# Reading a nanobody interface with Avd, mutant by mutant

Avd is a bacterial accessory protein of diversity-generating retroelements, systems that introduce variation into particular genes.

The target sequence: MSNKEIKIIPVLYDLILWYSPKISQYPKKFKYTIGDRITNSMLEILETVIEAKYSSDQKSDFLRKANLHLEKLRFLVRLSKDLQCISIKSFEYAANKINEIGRMIGGWEKYSRQKENGQKI

The starting binder, a 126-residue nanobody: EVQLVESGGGLVQAGDSLRLSCTASGRTKLTGSVAWFRQAPGKEREFVSVIDLNDGDTDYADSVRGRFSISADSAKNTVYLQMNSLKPEDTAVYYCAVDEDPFLTITSDEDDYEHWGQGTQVTVSS

Co-folded model of the target and the binder:
């Protein structure tokens, strides 16, 4: 059985584990709106990155979709800071991890697109 | 497509050292993970060592840990296996193999490697 894992997943998984208790502390009026949207965005990124692993010829399309979900997450996290749902320190940590994940998704998307285009030629 | 060439094998005595090289030919840059496997006569191929060319992560089979060291020289497009304190049980054909995707982790499972070299014989006499 393959033991290969996706390098992006541990970073994203740790962000999800770190962020989820923060959402529990959101003011009630934001918890089930902005908080739920953040949770859904993080899970969508995770699921879409997993789909990319199992795609033979459409990895770049899945990774482009994952990057769009990441851009949504970036905005919602900044909004959370501006609405004082998280501290500036927590926002900076989350923003740095989101940037790290974005570089990994973008790099894998570029690699995958070049591989897929090479296979067409 | 990437083609791998192993070199550095030979006949040595127990306790000696050898360094194996795995080089990609042509203009193809090695990316992802490069592993060494070995196969002794009458035995199944077994994992020896692996290196991730992007982050430097490494792993070793328990039977070689502390004696073998894997490294890479990106300028020479080459991965090395330094084998110290060789034993007769290290006698085998040694293969290098690559999985080119730099966004997947290292693995000891030979089925995860796409491209394989032809192998180089290492014989350790007592």
């Amino acid at each position: 059985m393959s033991n290969k894992e996706i390098k992006i997943i541990p970073v994203l998984y740790d962000l999800i584990l770190w962020y989820s208790p923060k959402i529990s502390q959101y003011p009630k009026k934001f918890k089930y709106t902005i908080g739920d949207r953040i949770t859904n965005s993080m899970l969508e990124i995770l699921e879409t990155v997993i789909e990319a692993k199992y795609s033979s010829d459409q990895k770049s399309d899945f990774l482009r979709k994952a990057n769009l979900h990441l851009e949504k997450l970036r905005f919602l996290v900044r909004l959370s800071k501006d609405l004082q749902c998280i501290s500036i320190k927590s926002f900076e940590y989350a923003a740095n991890k989101i940037n790290e994940i974005g570089r990994m998704i973008g790099g894998w998307e570029k690699y995958s697109r070049q591989k897929e285009n090479g296979q067409k030629i | 497509e990437v083609q791998l060439v192993e070199s550095g094998g030979g006949l040595v005595q127990a306790g000696d050292s050898l360094r194996l090289s795995c080089t990609a030919s042509g203009r193809t840059k090695l990316t992802g993970s490069v592993a060494w496997f070995r196969q002794a006569p009458g035995k199944e191929r077994e994992f020896v060592s692996v290196i991730d060319l992007n982050d430097g992560d490494t792993d070793y089979a328990d039977s070689v840990r502390g004696r073998f060291s894997i490294s890479a020289d990106s300028a020479k497009n080459t991965v090395y296996l330094q084998m110290n304190s060789l034993k007769p049980e290290d006698t085998a054909v040694y293969y290098c193999a690559v999985d080119e995707d730099p966004f997947l982790t290292i693995t000891s499972d030979e089925d995860d490697y796409e491209h394989w070299g032809q192998g180089t014989q290492v014989t350790v006499s007592s």

The site joins Avd's N-terminal loop, M1 to K7, to a helical surface that includes M104, G107, W108, Y111 and K115. The nanobody meets it mainly through CDR3, with help from CDR2. Numbering runs sequentially along each chain and follows no antibody scheme.

All structures and binding effects here are computed rather than measured, so they may be mistaken. Each mutant is built on and compared with the working design, the best so far. Substitutions always refer to the nanobody.

## 1. E100->M

In CDR3, E100 forms a salt bridge with Avd's K115. Replacing it with methionine leaves the ranking about level, so the starting sequence stays. M100 only grazes the target's Y111, suggesting that the lost charge pair contributes little.

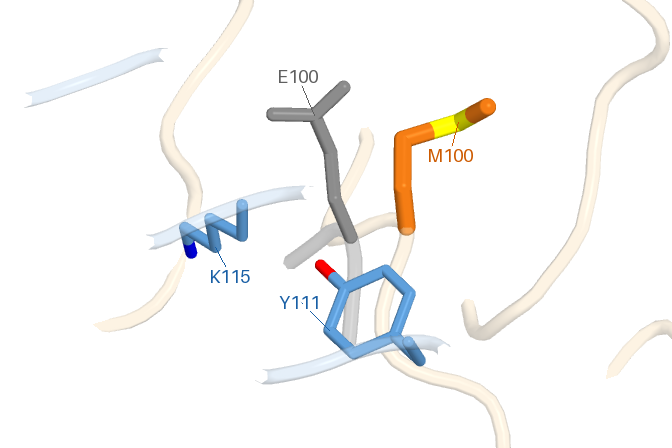
E100->M beside Avd's Y111 and K115, with the old side chain in gray, the new in orange and target residues in blue. Dashes in these pictures mark polar contacts in a single prediction; the text goes by what most predictions agree on, which may be fewer bonds.

## 2. D55->Y, L104->I, T107->R

D55 in CDR2 pairs with the target's K7. In CDR3, L104 rests against Avd's K4, I6 and W108, and T107 against K4.

This mutant ranks far worse and is dropped. It has no reliable modelled pose. Removing an acid near one lysine and adding a positive charge near another could both hurt, but no single substitution can be blamed.

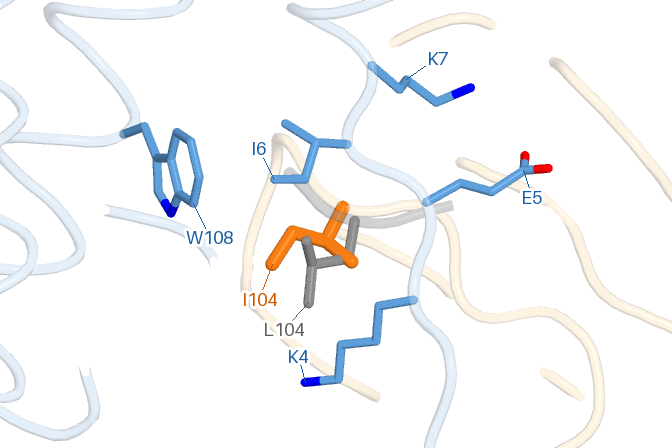
L104->I with Avd's K4 through K7 and W108.

## 3. L104->Y, T107->A, D109->N

L104 sits between the target's loop and W108, T107 lies against its K4, and D109 skims its M1. The combination ranks better and becomes the working design.

Y104 keeps the leucine's contacts and adds Avd's E5, A107 touches both N3 and K4, and N109 hydrogen-bonds to the M1 backbone. A closer fit along the loop may be the reason, though the credit belongs to the group.

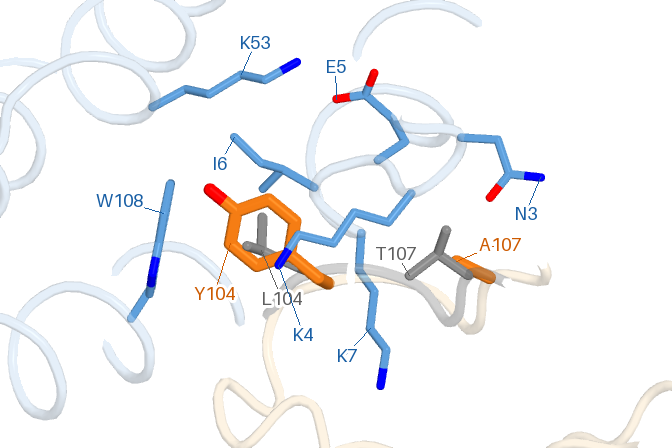
L104->Y and T107->A near Avd's N3 through K7 and W108.

## 4. F103->Y

F103 in CDR3 pairs its backbone with Avd's K7 and lays its ring against G107, W108 and Y111. Tyrosine is computed to be favorable and is carried forward.

Those contacts survive, and the new hydroxyl hydrogen-bonds to the backbone of the target's G107. Glycine leaves the helix backbone accessible, which probably suits a ring with a polar tip.

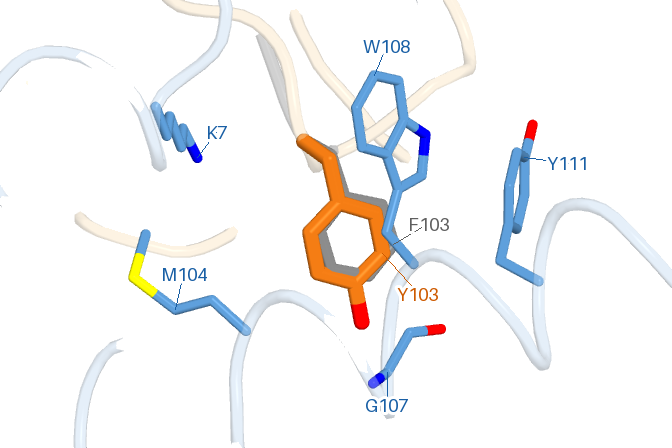
F103->Y with Avd's K7, M104, G107, W108 and Y111.

## 5. D99->K

D99 in CDR3 touches Avd's K4 and forms a salt bridge with it. Reversing the charge barely moves the ranking, and aspartate stays. K99 still lies against that lysine without the bridge, so this pairing appears dispensable.

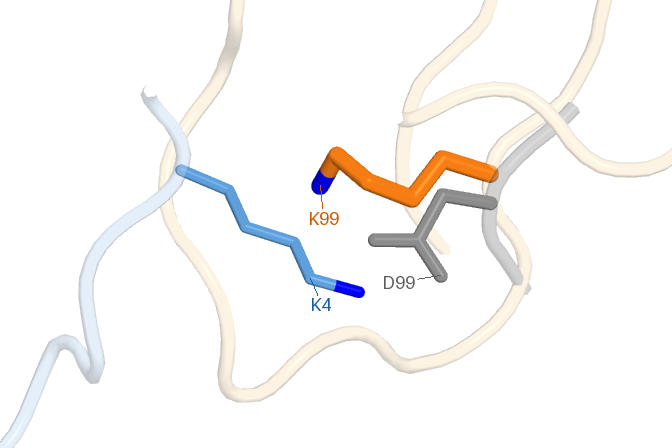
D99->K beside Avd's K4.

## 6. D101->M

The CDR3 residue D101 hydrogen-bonds to the target's W108 and contacts both that ring and Y111. The methionine mutant ranks far lower and is discarded.

M101 retains only the Y111 contact. Its neighbors suffer too: P102 loses its backbone bond to Avd's K7, and Y103 comes away from G107. The aspartate likely accepts a bond from the tryptophan's ring NH and helps position this stretch of CDR3.

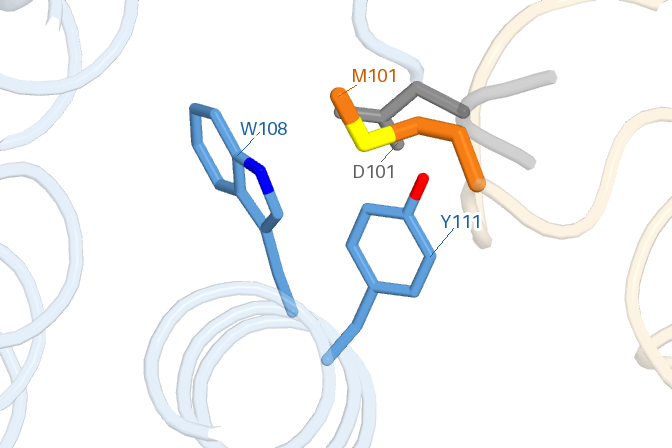
D101->M with Avd's W108 and Y111.

## 7. D52->R

D52 in CDR2 shares the target's K7 with D55, each forming a salt bridge. Arginine is expected to hurt badly and is not kept. The model finds no convincing pose, plausibly because a bulky positive group now faces the lysine.

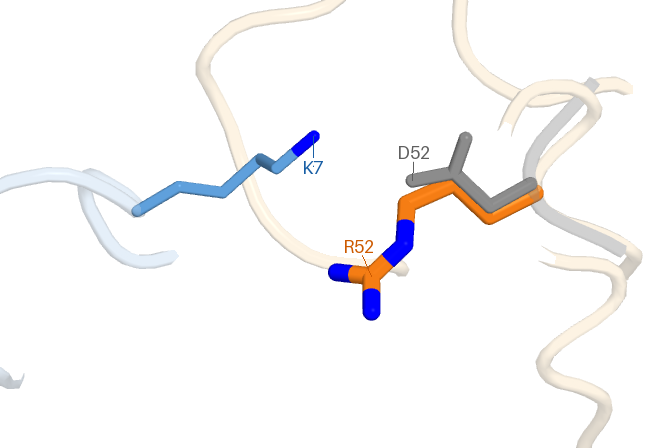
D52->R beside Avd's K7.

## 8. D112->E

D112 in CDR3 hydrogen-bonds to Avd's S2 and to the backbone of N3 and K4. With glutamate, the design ranks higher and takes over as the working design.

E112 lies against N3 and K4 and keeps the K4 backbone bond. It releases S2, which now bonds with the nanobody's S108, including backbone to backbone. The longer side chain may let the two chains pair more closely.

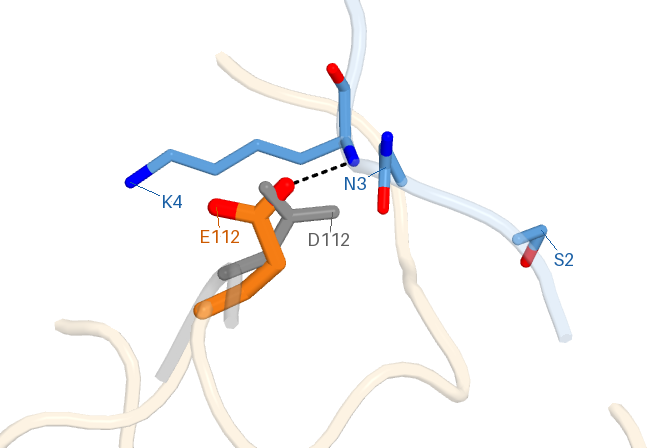
D112->E with Avd's S2, N3 and K4.

## 9. V34->L

V34 in CDR1 makes no lasting contact with Avd. The ranking is essentially unchanged with leucine, so valine remains. L34 also stays clear of the target, consistent with the neutral result.

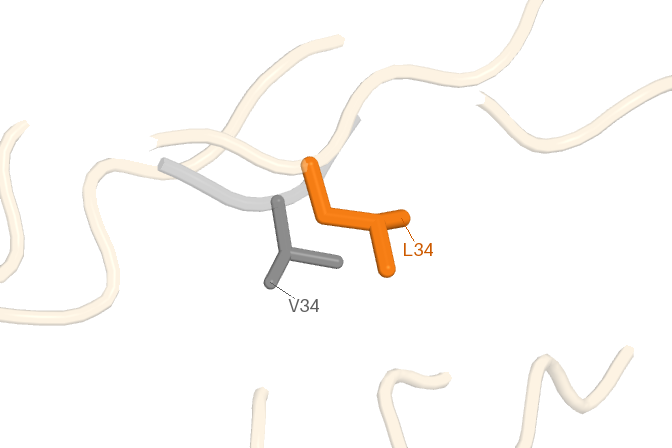
V34->L, with no target residue close enough to draw.

## 10. A107->D

A107 nestles against the target's N3 and K4. Aspartate ranks far worse, and alanine is retained.

D107 actually adds hydrogen bonds, to Avd's S2 and the backbone of N3 and K4. However, the nanobody's S108 loses its backbone pairing with S2, and Y104 leaves E5. The larger side chain seems to make its own bonds at the expense of the surrounding fit.

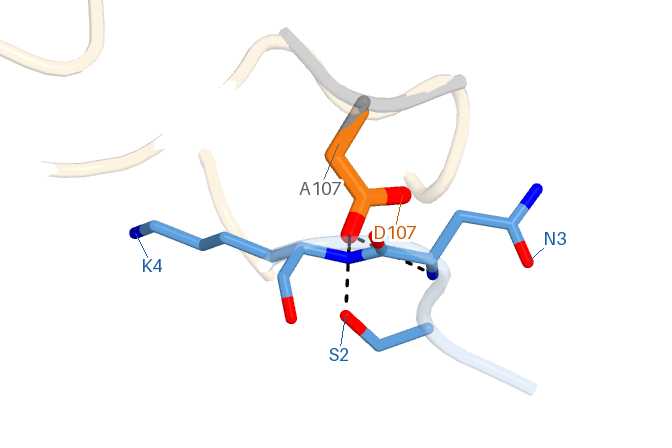
A107->D with Avd's S2, N3 and K4.

## 11. A107->S, N109->D, E112->D

A107 and E112 both touch Avd's N3 and K4, while N109 contacts M1, pairs with the S2 backbone and hydrogen-bonds to N3. The mutant ranks worse and is set aside.

S107 keeps the alanine's contacts, but D109 loses its bonds, D112 leaves N3, and S108 again loses its backbone pairing. A looser hold on the target's N-terminus is the likely cost, though the substitutions cannot be separated.

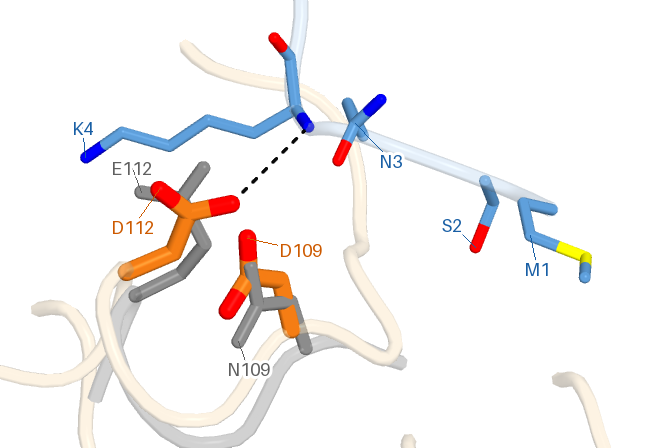
E112->D and N109->D along Avd's M1 through K4.

## 12. D101->L

D101 is hydrogen-bonded to Avd's W108 and rests against Y111. Leucine is computed to be strongly unfavorable, so the working design stands.

No dependable pose emerges. Like methionine, leucine cannot reproduce the aspartate's hydrogen bond, suggesting that hydrophobic bulk is a poor replacement even beside aromatic rings.

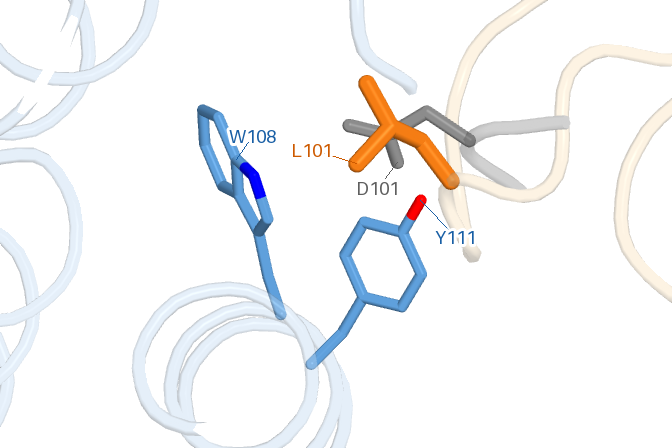
D101->L with Avd's W108 and Y111.

## 13. E100->Q

E100's salt bridge to the target's K115 comes and goes between models, and is present here. Glutamine ranks about the same and is not adopted. Q100 just brushes Avd's Y111, again implying that the charge matters little.

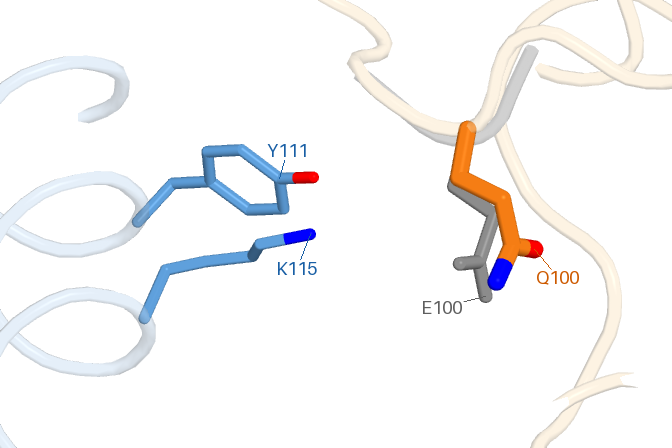
E100->Q near Avd's Y111 and K115.

## 14. Y104->R

Y104 spans the target's K4, E5, I6 and W108. Arginine ranks lower and is left behind.

R104 touches only K4, and D101 loses its bond to W108. The nanobody's S33, T105 and Y113 gain interactions with K4, apparently without compensating. A charged side chain is probably a poor match for the hydrophobic I6 and W108.

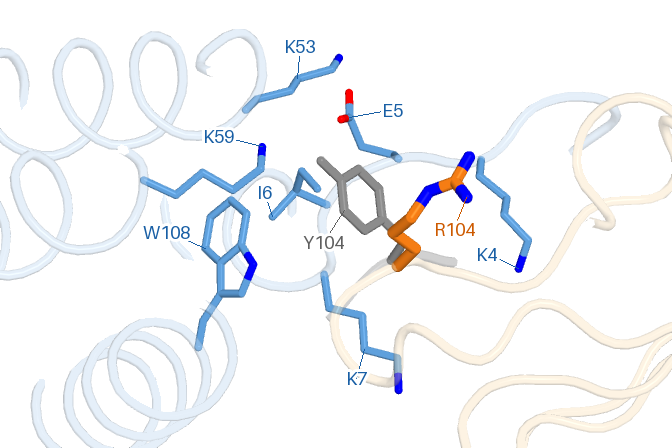
Y104->R with Avd's K4 through K7, K53, K59 and W108.

## 15. A107->N

Alanine at 107 sits close against Avd's N3 and K4. Asparagine is expected to hurt substantially and is rejected.

N107 touches only K4. As with aspartate, S108 loses its backbone pairing with the target's S2, and Y104 leaves E5. Since asparagine is neutral, size looks a likelier problem than charge.

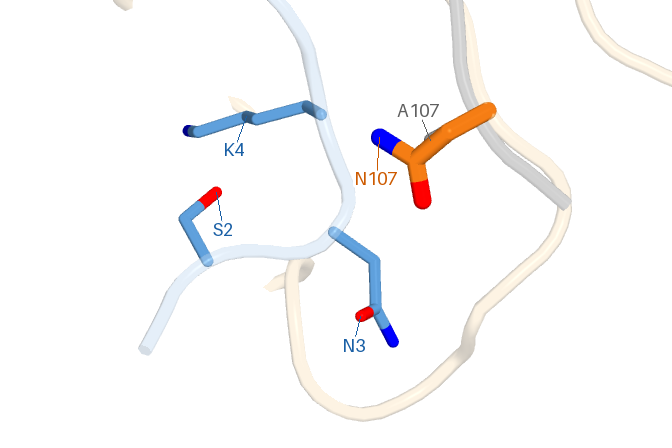
A107->N with Avd's S2, N3 and K4.

## 16. Y104->D, I106->L, N109->M

Y104 links the target's loop to W108, its CDR3 neighbor I106 lightly touches Avd's S2 through K4, and N109 bonds to S2 and N3. Together the substitutions rank far worse, leaving the working design unchanged.

D104 forms salt bridges with Avd's K4 and K53 but gives up E5 and I6. L106 remains peripheral, and M109 has no stable contact. The new charge pairs apparently cannot offset the combined losses.

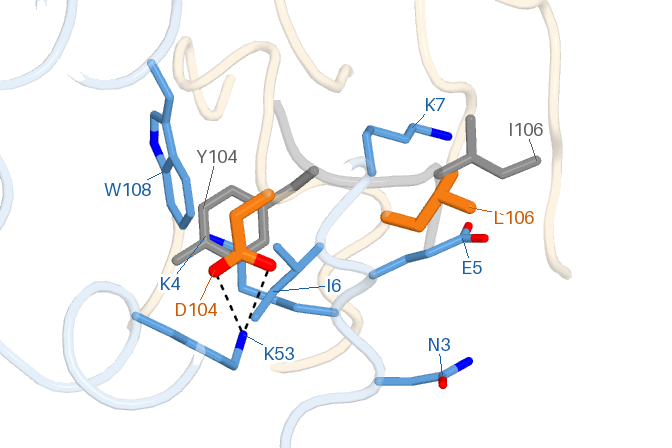
Y104->D and I106->L near Avd's N3 through K7, K53 and W108.

## 17. K29->R, Y104->L, D111->N

Neither K29 in CDR1 nor D111 in CDR3 has a steady contact with Avd, whereas Y104 touches its K4, E5, I6 and W108. This mutant ranks better and becomes the working design.

R29 and N111 also lack steady contacts. The restored leucine keeps K4, I6 and W108, while the nanobody's S33, T105 and Y113 gain interactions with K4. Those gains also appeared with R104, so they alone do not explain the result, and no one substitution can take the credit.

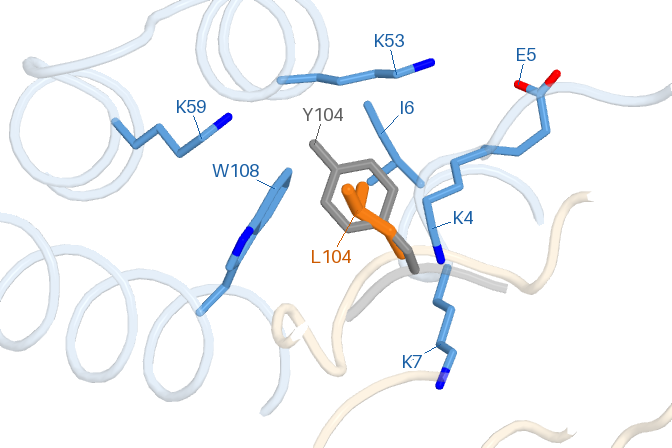
Y104->L with Avd's K4 through K7, K53, K59 and W108.

## What Avd wants from a binder

Mutant 17 is the best overall, ranking far above the start with a confidently predicted interface. It carries K29->R, F103->Y, T107->A, D109->N, D111->N and D112->E.

The final sequence: EVQLVESGGGLVQAGDSLRLSCTASGRTRLTGSVAWFRQAPGKEREFVSVIDLNDGDTDYADSVRGRFSISADSAKNTVYLQMNSLKPEDTAVYYCAVDEDPYLTIASNENEYEHWGQGTQVTVSS

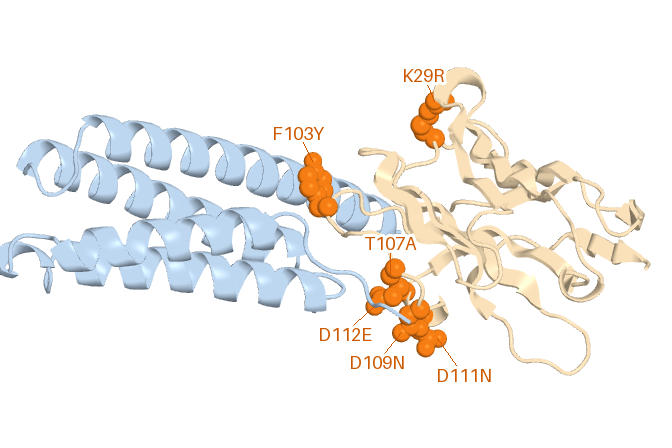
The final complex, with Avd in pale blue, the nanobody in pale orange and side chains that differ from the start as orange spheres.

The predictions favor a CDR3 that follows Avd's N-terminal loop backbone to backbone: Y103 with the target's K7, T105 with E5, and S108 and N109 with S2. Along this stretch they prefer a small alanine at 107 and glutamate over aspartate at 112.

Against the helix, they favor D101 as a hydrogen-bond partner for Avd's W108, tyrosine at 103, and leucine or tyrosine at 104 to cover the target's I6 and W108. In CDR2, D52 is worth keeping opposite Avd's K7. D55 shares that lysine but was never changed alone. The acids at 99 and 100 appear more forgiving.

The models argue against hydrophobic replacements at 101, arginine at 52 or 104, and aspartate or asparagine at 107. Extra hydrogen bonds or salt bridges are not expected to help when they disturb the backbone pairing or hydrophobic contacts around them.